# Reading a minibinder's interface with a DUF2577 domain-containing protein

Let's begin with a glutamine. It sat in a loop of our target, a DUF2577 domain-containing protein, just ahead of a pair of strands rich in valine and isoleucine. Every structure and outcome that follows was predicted by computer, and none was tested at the bench.

The target: MAGEHLARIIKDSKPKENHLSDMVYGVVTSTSPLTIRVDNRFSITRRHLILSQMVRPLSVTISVTIDGKTGTGSAPVFRSLQSGDRVRMLRISKGQKYYVLDRS

The starting minibinder, 76 residues long: DDVVSVEVDGVTVTVDIRRQLITGTVDGKIRAEAPFDLDPRLVDDEPATYTRTIPISFTDDRGPRDVTVTITLKQN

Backbone model:
């Protein structure tokens, strides 16, 4: 299910066989609304952005069991994008969408 | 840090999300390491929760230890 969606995004983003030549960088300039400046030349807004798991809030809980004894812990791991964040993105759909991969 | 740690029965279990690595440490010494698969959804599918259970085993001064680590990821 998730793999099918990702595969479709990747296929739609490849105008040629050479895969990731459309890697671009940006800087978050606003979060309300989410706005990213690409190559210091133009800005894109939320409707043109797809956010990966790495740039959305993610929390982790672990449960550890040894000899019937259990301990748990949790922490936030990934946070929301903030102004000033540098991001690495994949330009897809001939520049109609940008997939935000991670903070660089 | 992209790391969560829990101590149970003298064993410190550390889960490093970016490295996808579980480490079992006793008295400051690494006794075991195990990889796990993080399956981050690249689709905007909110909220999402998924769980992995990974066993690790080692021997320390108190004998053999079998540790079960359950990792739950909650995406908002």
């Amino acid at each position: 299910m998730a793999g099918e969606h990702l595969a479709r995004i990747i296929k739609d983003s490849k105008p040629k066989e050479n895969h990731l030549s459309d890697m671009v960088y940006g800087v978050v300039t606003s979060t309300s609304p989410l706005t990213i400046r690409v190559d210091n030349r133009f800005s894109i807004t939320r409707r043109h952005l797809i956010l990966s798991q790495m740039v959305r809030p993610l929390s982790v809980t672990i449960s550890v069991t040894i000899d019937g004894k259990t301990g748990t812990g949790s922490a936030p791991v990934f946070r929301s994008l903030q102004s000033g964040d540098r991001v690495r993105m994949l330009r897809i759909s001939k520049g109609q969408k940008y997939y935000v991969l991670d903070r660089s | 840090d992209d790391v969560v740690s829990v101590e149970v029965d003298g064993v410190t279990v550390t889960v490093d999300i970016r490295r996808q690595l579980i480490t079992g440490t006793v008295d400051g010494k690494i006794r075991a390491e195990a990889p796990f698969d993080l399956d981050p959804r690249l689709v905007d599918d909110e909220p999402a929760t998924y769980t992995r259970t990974i066993p690790i085993s080692f021997t320390d001064d108190r004998g053999p230890r079998d540790v079960t680590v359950t990792i739950t990821l909650k995406q908002n």

That glutamine was target Q53, and binder Q75 hydrogen-bonded to it and to the nearby target backbone. The binder's last strand paired with the target strand running from S59 to T65, while valines on its first two strands covered target V60, I62, V64 and I66. A script chose the mutations, and each trial was built on the running best and compared with it.

## Trial 1: L38→W + R41→L

With L38→W + R41→L, predicted binding was unchanged. Both positions lay in a binder loop. Tryptophan reached target Q53, where leucine had made no lasting contact, and position 41 went from grazing target Q53 to grazing S52. Binder Q75 lost two hydrogen bonds to the target backbone, perhaps offsetting the new packing.

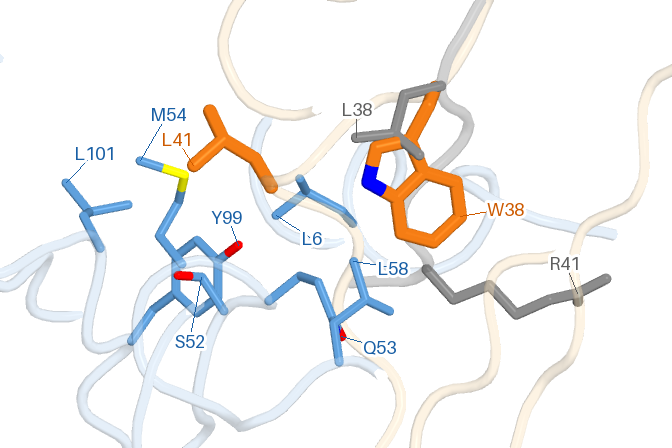
L38→W + R41→L near target S52, Q53 and M54, with the old binder overlaid on the new pose, old side chains gray, new ones orange and target residues blue. In every panel, a dashed line is a polar contact in that particular model; the text counts only contacts that most of the models share.

## Trial 2: V15→G + L42→Y

V15→G + L42→Y also left predicted binding about the same. Glycine in the binder's second strand hardly reached target I62, which valine had covered, and the loop tyrosine lost leucine's contact with target Y99. Packing against target V77 and F78 disappeared too. The contacts didn't explain why so much loss was tolerated.

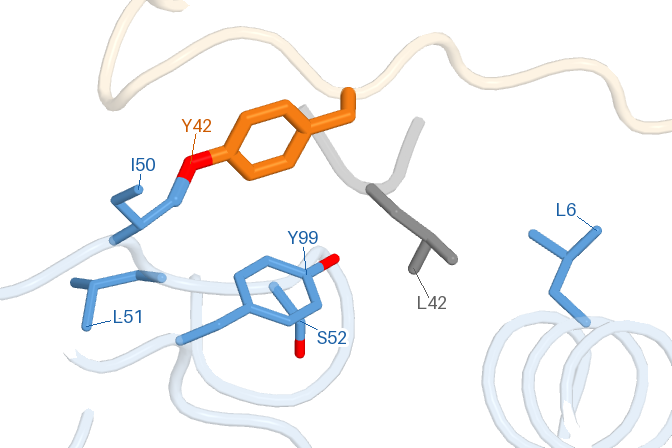
L42→Y with target L6, I50, L51, S52 and Y99.

## Trial 3: V15→I

V15→I made no appreciable difference to predicted binding. Isoleucine rested against target I62 just as valine had. Taken with the glycine result, this suggested that side-chain size mattered little here.

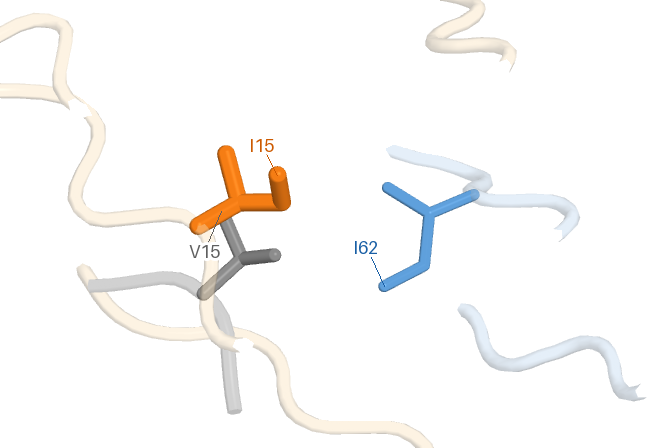
V15→I beside target I62.

## Trial 4: R65→F + Q75→L

R65→F + Q75→L, both in the binder's last strand, reduced predicted binding. Phenylalanine settled against target I66, which arginine had only brushed. Now consider the leucine: it kept glutamine's packing but, having no amide, lost the hydrogen bonds to target Q53 and to the backbone of Q53, R56 and P57. That was the likelier cause, though the mutations weren't separated.

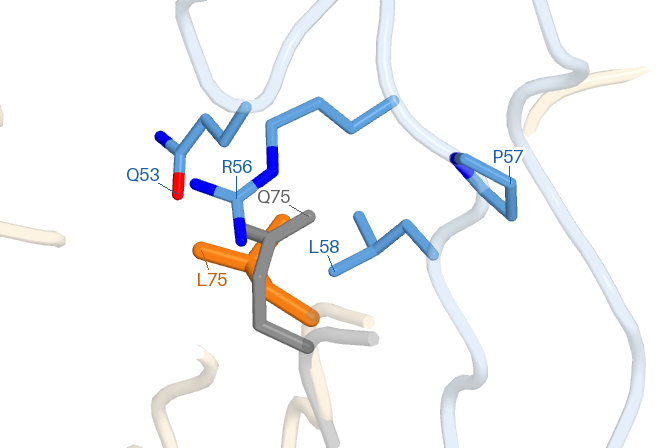
Q75→L among target Q53, R56, P57 and L58.

## Trial 5: R41→P

Predicted binding held steady with R41→P. This loop position traded a glancing contact with target Q53 for one with target H5, and binder N76 gained a backbone hydrogen bond to target R56. Position 41 seemed too peripheral to matter much.

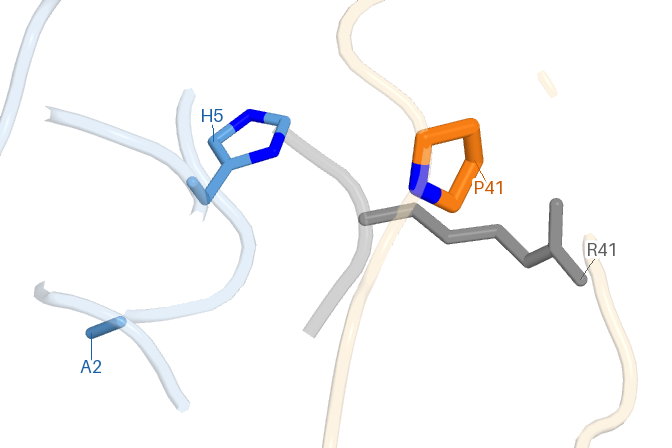
R41→P near target A2 and H5.

## Trial 6: S5→A

S5→A left predicted binding unchanged. Serine in the binder's first strand had skimmed target I62, and alanine made no consistent contact. Strand side chains alternate faces, so this one probably pointed away from the surface that binder V4 and V6 offered the target.

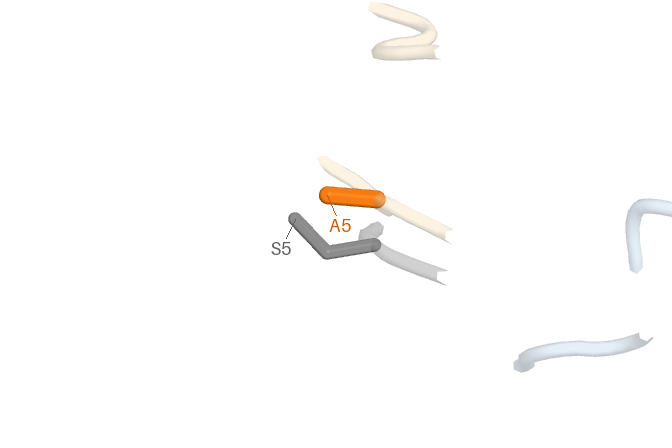
S5→A, with no target residue close enough to draw.

## Trial 7: I17→V + T72→I

The design carrying I17→V + T72→I was predicted to bind better and became the running best. The smaller loop residue at 17 let go of target V60 but stayed against V77 and F78. Position 72 kept its backbone pairing with target T61. Elsewhere, binder R18, L38 and P40 gained packing against target M54, Q53 and A2, respectively. Valine may have let the loops settle closer, or isoleucine may have steadied the last strand; neither could be credited alone.

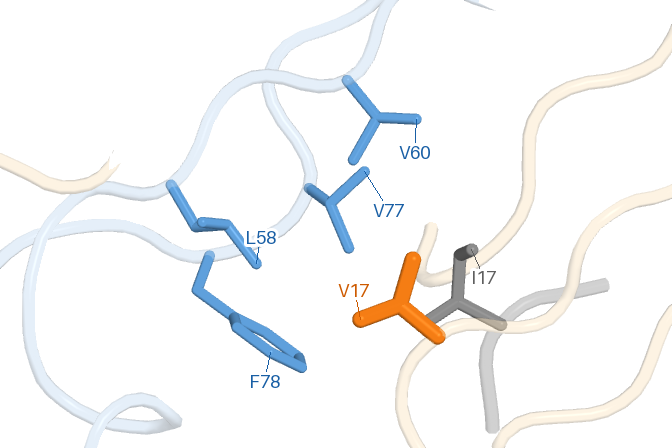
I17→V with target L58, V60, V77 and F78.

## Trial 8: L38→P

L38→P improved predicted binding and was carried forward with V17 and I72. Leucine's packing against target Q53 gave way to a hydrogen bond from the binder backbone to that residue, while binder P40 lost touch with target A2. Proline restricts backbone motion, so it plausibly held the loop with its carbonyl placed to accept the bond.

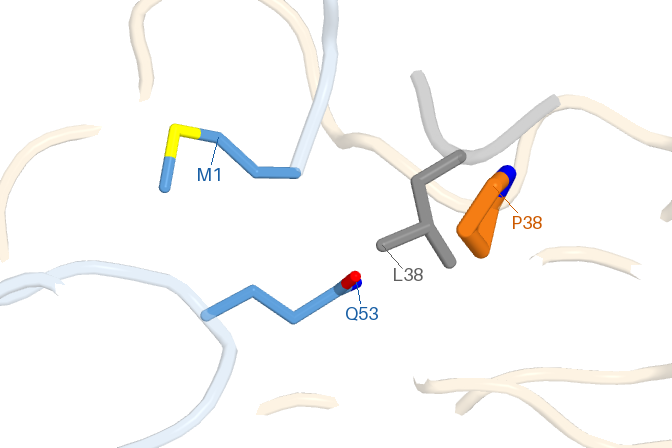
L38→P beside target M1 and Q53.

## Trial 9: T68→L

After T68→L, predicted binding was much the same. Either residue in the last strand made the backbone hydrogen bond to target T65. Since that contact used main-chain atoms, the side chain was apparently free to vary.

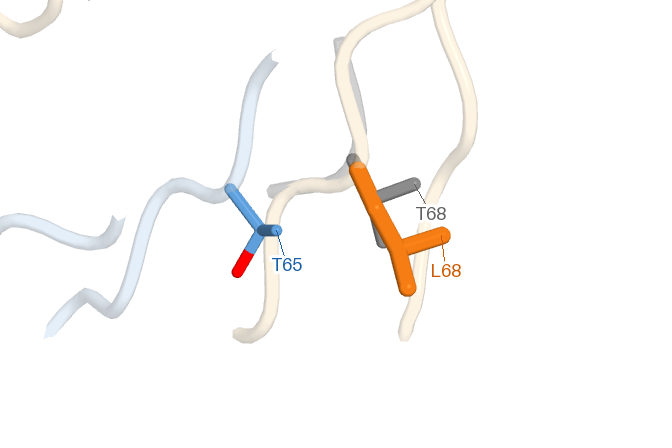
T68→L opposite target T65.

## Trial 10: P38→R + Q75→N

P38→R + Q75→N reduced predicted binding. Arginine kept the backbone bond to target Q53, adding another hydrogen bond and packing against Q53 and M54. Asparagine, one carbon shorter than glutamine, still bonded to target R56 and the P57 backbone, but lost Q53 and the R56 backbone. Binder R18's salt bridge to target D102 also broke. Shorter reach, a looser loop or both could have been responsible.

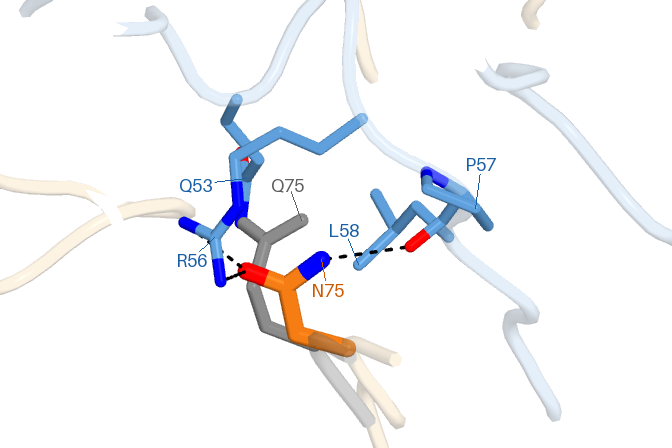
Q75→N among target Q53, R56, P57 and L58.

## Trial 11: D45→S

Predicted binding was unchanged by D45→S. The loop aspartate had formed a salt bridge with target R46, and serine hydrogen-bonded to the same arginine. A neutral polar partner appeared to be enough.

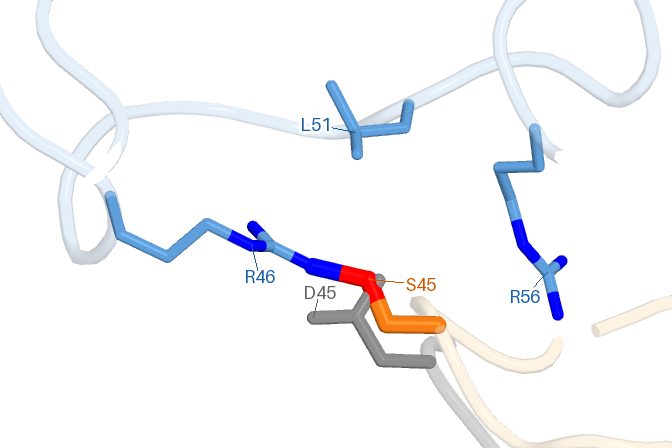
D45→S with target R46, L51 and R56.

## Trial 12: P38→L + I72→T

With P38→L + I72→T, which restored two starting residues, the design was predicted to bind worse. Leucine exchanged the backbone bond to target Q53 for packing, while threonine preserved the pairing with target T61. This fitted the proline's benefit in trial 8 but left the value of binder I72 unresolved.

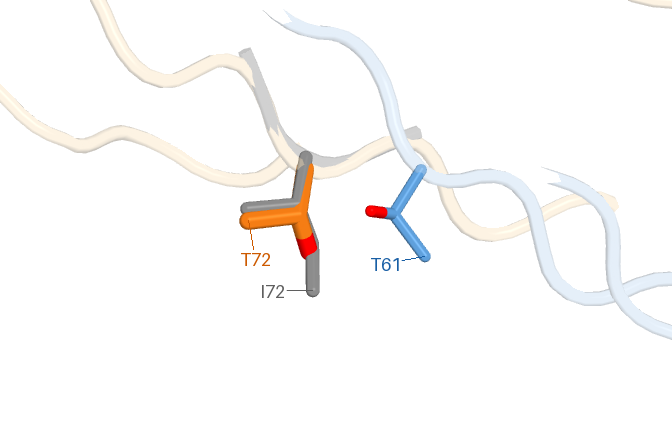
I72→T opposite target T61.

## Trial 13: R65→N + K74→L

R65→N + K74→L left predicted binding level with the running best. Asparagine gave up arginine's faint contacts with target I66 and D67, and leucine retained lysine's backbone bond to target S59. Neither of these last-strand side chains seemed to contribute much directly.

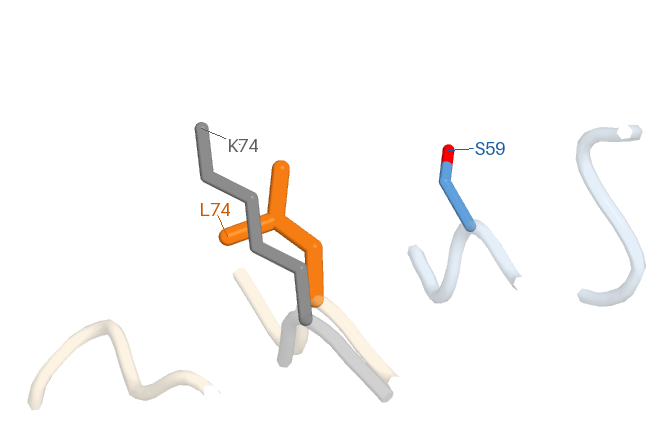
K74→L opposite target S59.

## Trial 14: L42→K

L42→K produced no real change in predicted binding. In the running best, this loop leucine had no stable target partner, whereas lysine lay against target L6. Binder D45 gained a hydrogen bond to the backbone of target L51, but binder R18 lost its salt bridge to target D102. The changes may have cancelled.

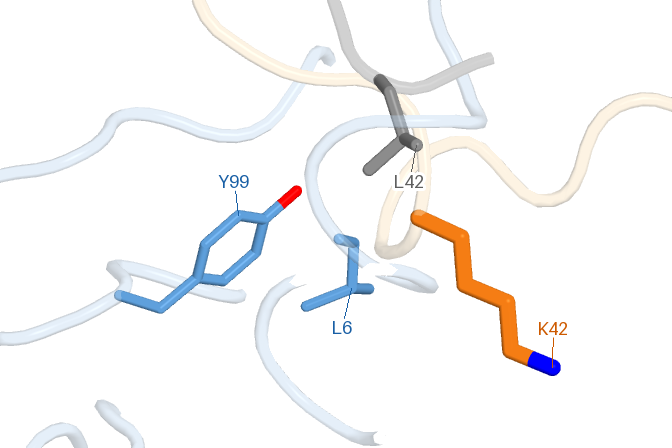
L42→K near target L6 and Y99, with the old binder overlaid on the new pose.

## Trial 15: L73→Y

Predicted binding was reduced by L73→Y. Both residues reached from the last strand to target L58 and V60, but notice what happened nearby. Binder P38 lost its hydrogen bond to target Q53, and binder E46 and Q75 each lost one to target R56. The larger ring may have nudged those partners apart.

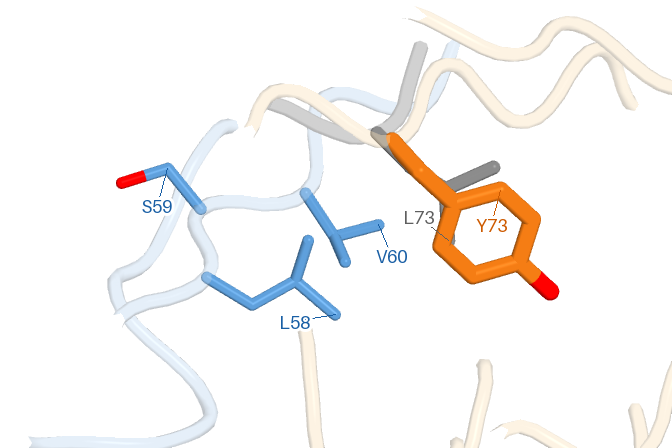
L73→Y against target L58, S59 and V60.

## Trial 16: P38→L + Q75→F

The P38→L + Q75→F design was predicted to bind far worse. Leucine lay against target Q53 and M54, and phenylalanine against target Q53, R56 and L58, but both positions lost all their hydrogen bonds to the target. Binder R18 also parted from target M54 and D102. The blame couldn't be divided, but greasy contact seemed a poor substitute for polar bonds at this target loop.

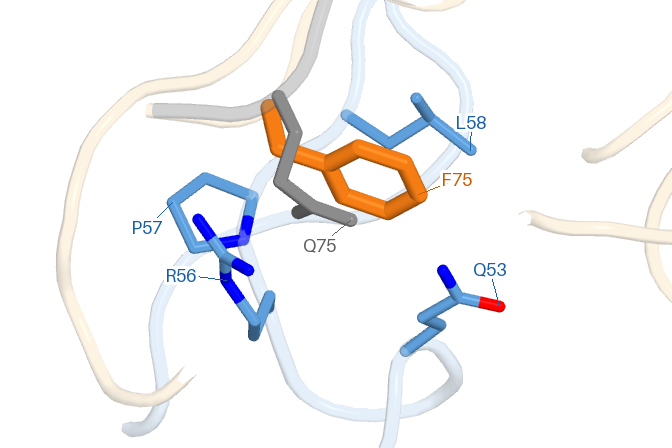
Q75→F among target Q53, R56, P57 and L58.

## Trial 17: V8→S + P38→K

V8→S + P38→K reduced predicted binding. Valine in the first strand had nestled against target V64, I66, K69 and G71, which the small, polar serine merely grazed. Lysine lost proline's backbone bond and only brushed target M1 and Q53. Either loss could have accounted for the result.

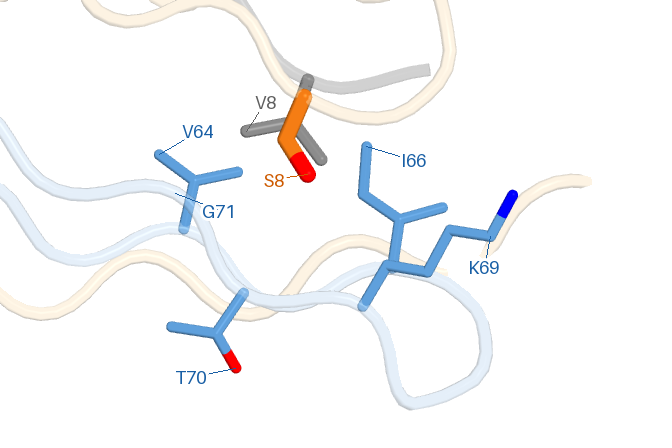
V8→S with target V64, I66, K69, T70 and G71.

## Trial 18: D2→Y

With D2→Y, near the binder's N-terminus, the design was predicted to bind worse. Aspartate had touched target F78, and tyrosine covered V77 as well. However, binder R18 lost its contact with target F78, and binder P38 its bond to target Q53. The ring may have displaced the arginine, though the contacts didn't establish a cause.

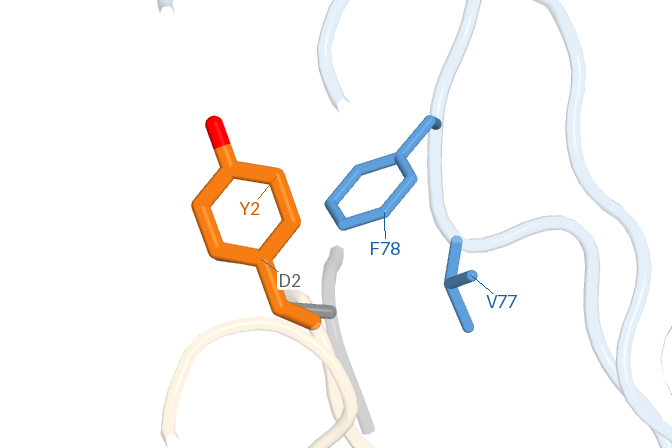
D2→Y beside target V77 and F78.

## Trial 19: V8→F + D66→Y

Predicted binding was reduced with V8→F + D66→Y. Phenylalanine kept valine's partners and added target T70, while position 66 in the last strand stayed at the fringe of target T65, I66 and D67. Binder V4 and V6 shifted their contacts, hinting that the extra bulk moved the first strand, although the tyrosine couldn't be ruled out.

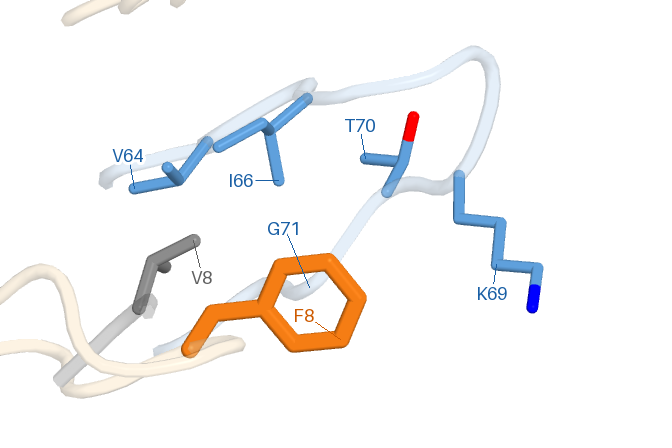
V8→F with target V64, I66, K69, T70 and G71.

## The overall best and its lessons

The overall best came from trial 8 and carried I17→V + L38→P + T72→I. It was predicted to bind far better than the start, with a confidently modelled interface.

Its sequence: DDVVSVEVDGVTVTVDVRRQLITGTVDGKIRAEAPFDPDPRLVDDEPATYTRTIPISFTDDRGPRDVTVTIILKQN

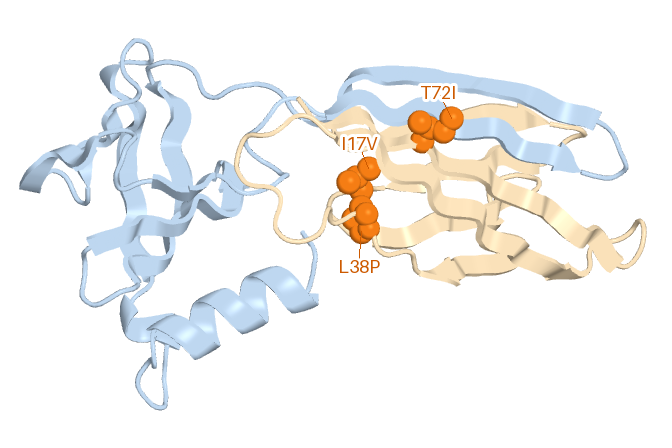
The whole final complex, with the target pale blue, the binder pale orange and the side chains from I17→V + L38→P + T72→I as orange spheres.

So what did this target want? At its loop from Q53 to P57, the predictions favored well-placed hydrogen bonds: glutamine at binder position 75, with its long reach and amide, and proline at 38, bonding through its backbone. Every design that replaced binder Q75 was predicted to bind worse, though each carried a second mutation.

Along the target's strands, the favored design paired its backbone through binder positions 68, 70, 72 and 74, and covered the hydrophobic surface with aliphatic side chains, including binder V4, V6, V8, I71 and L73. Binder V17 and I72 were favored as a pair, while positions 5, 15, 41, 42, 45, 68 and 74 tolerated the substitutions tried.

The predictions argued against tyrosine at binder positions 2 and 73 and, less directly, against serine or phenylalanine at 8 and a shorter or nonpolar residue at 75. They favored modest hydrophobic side chains along the strands, with the hydrogen bonds around target Q53 kept intact.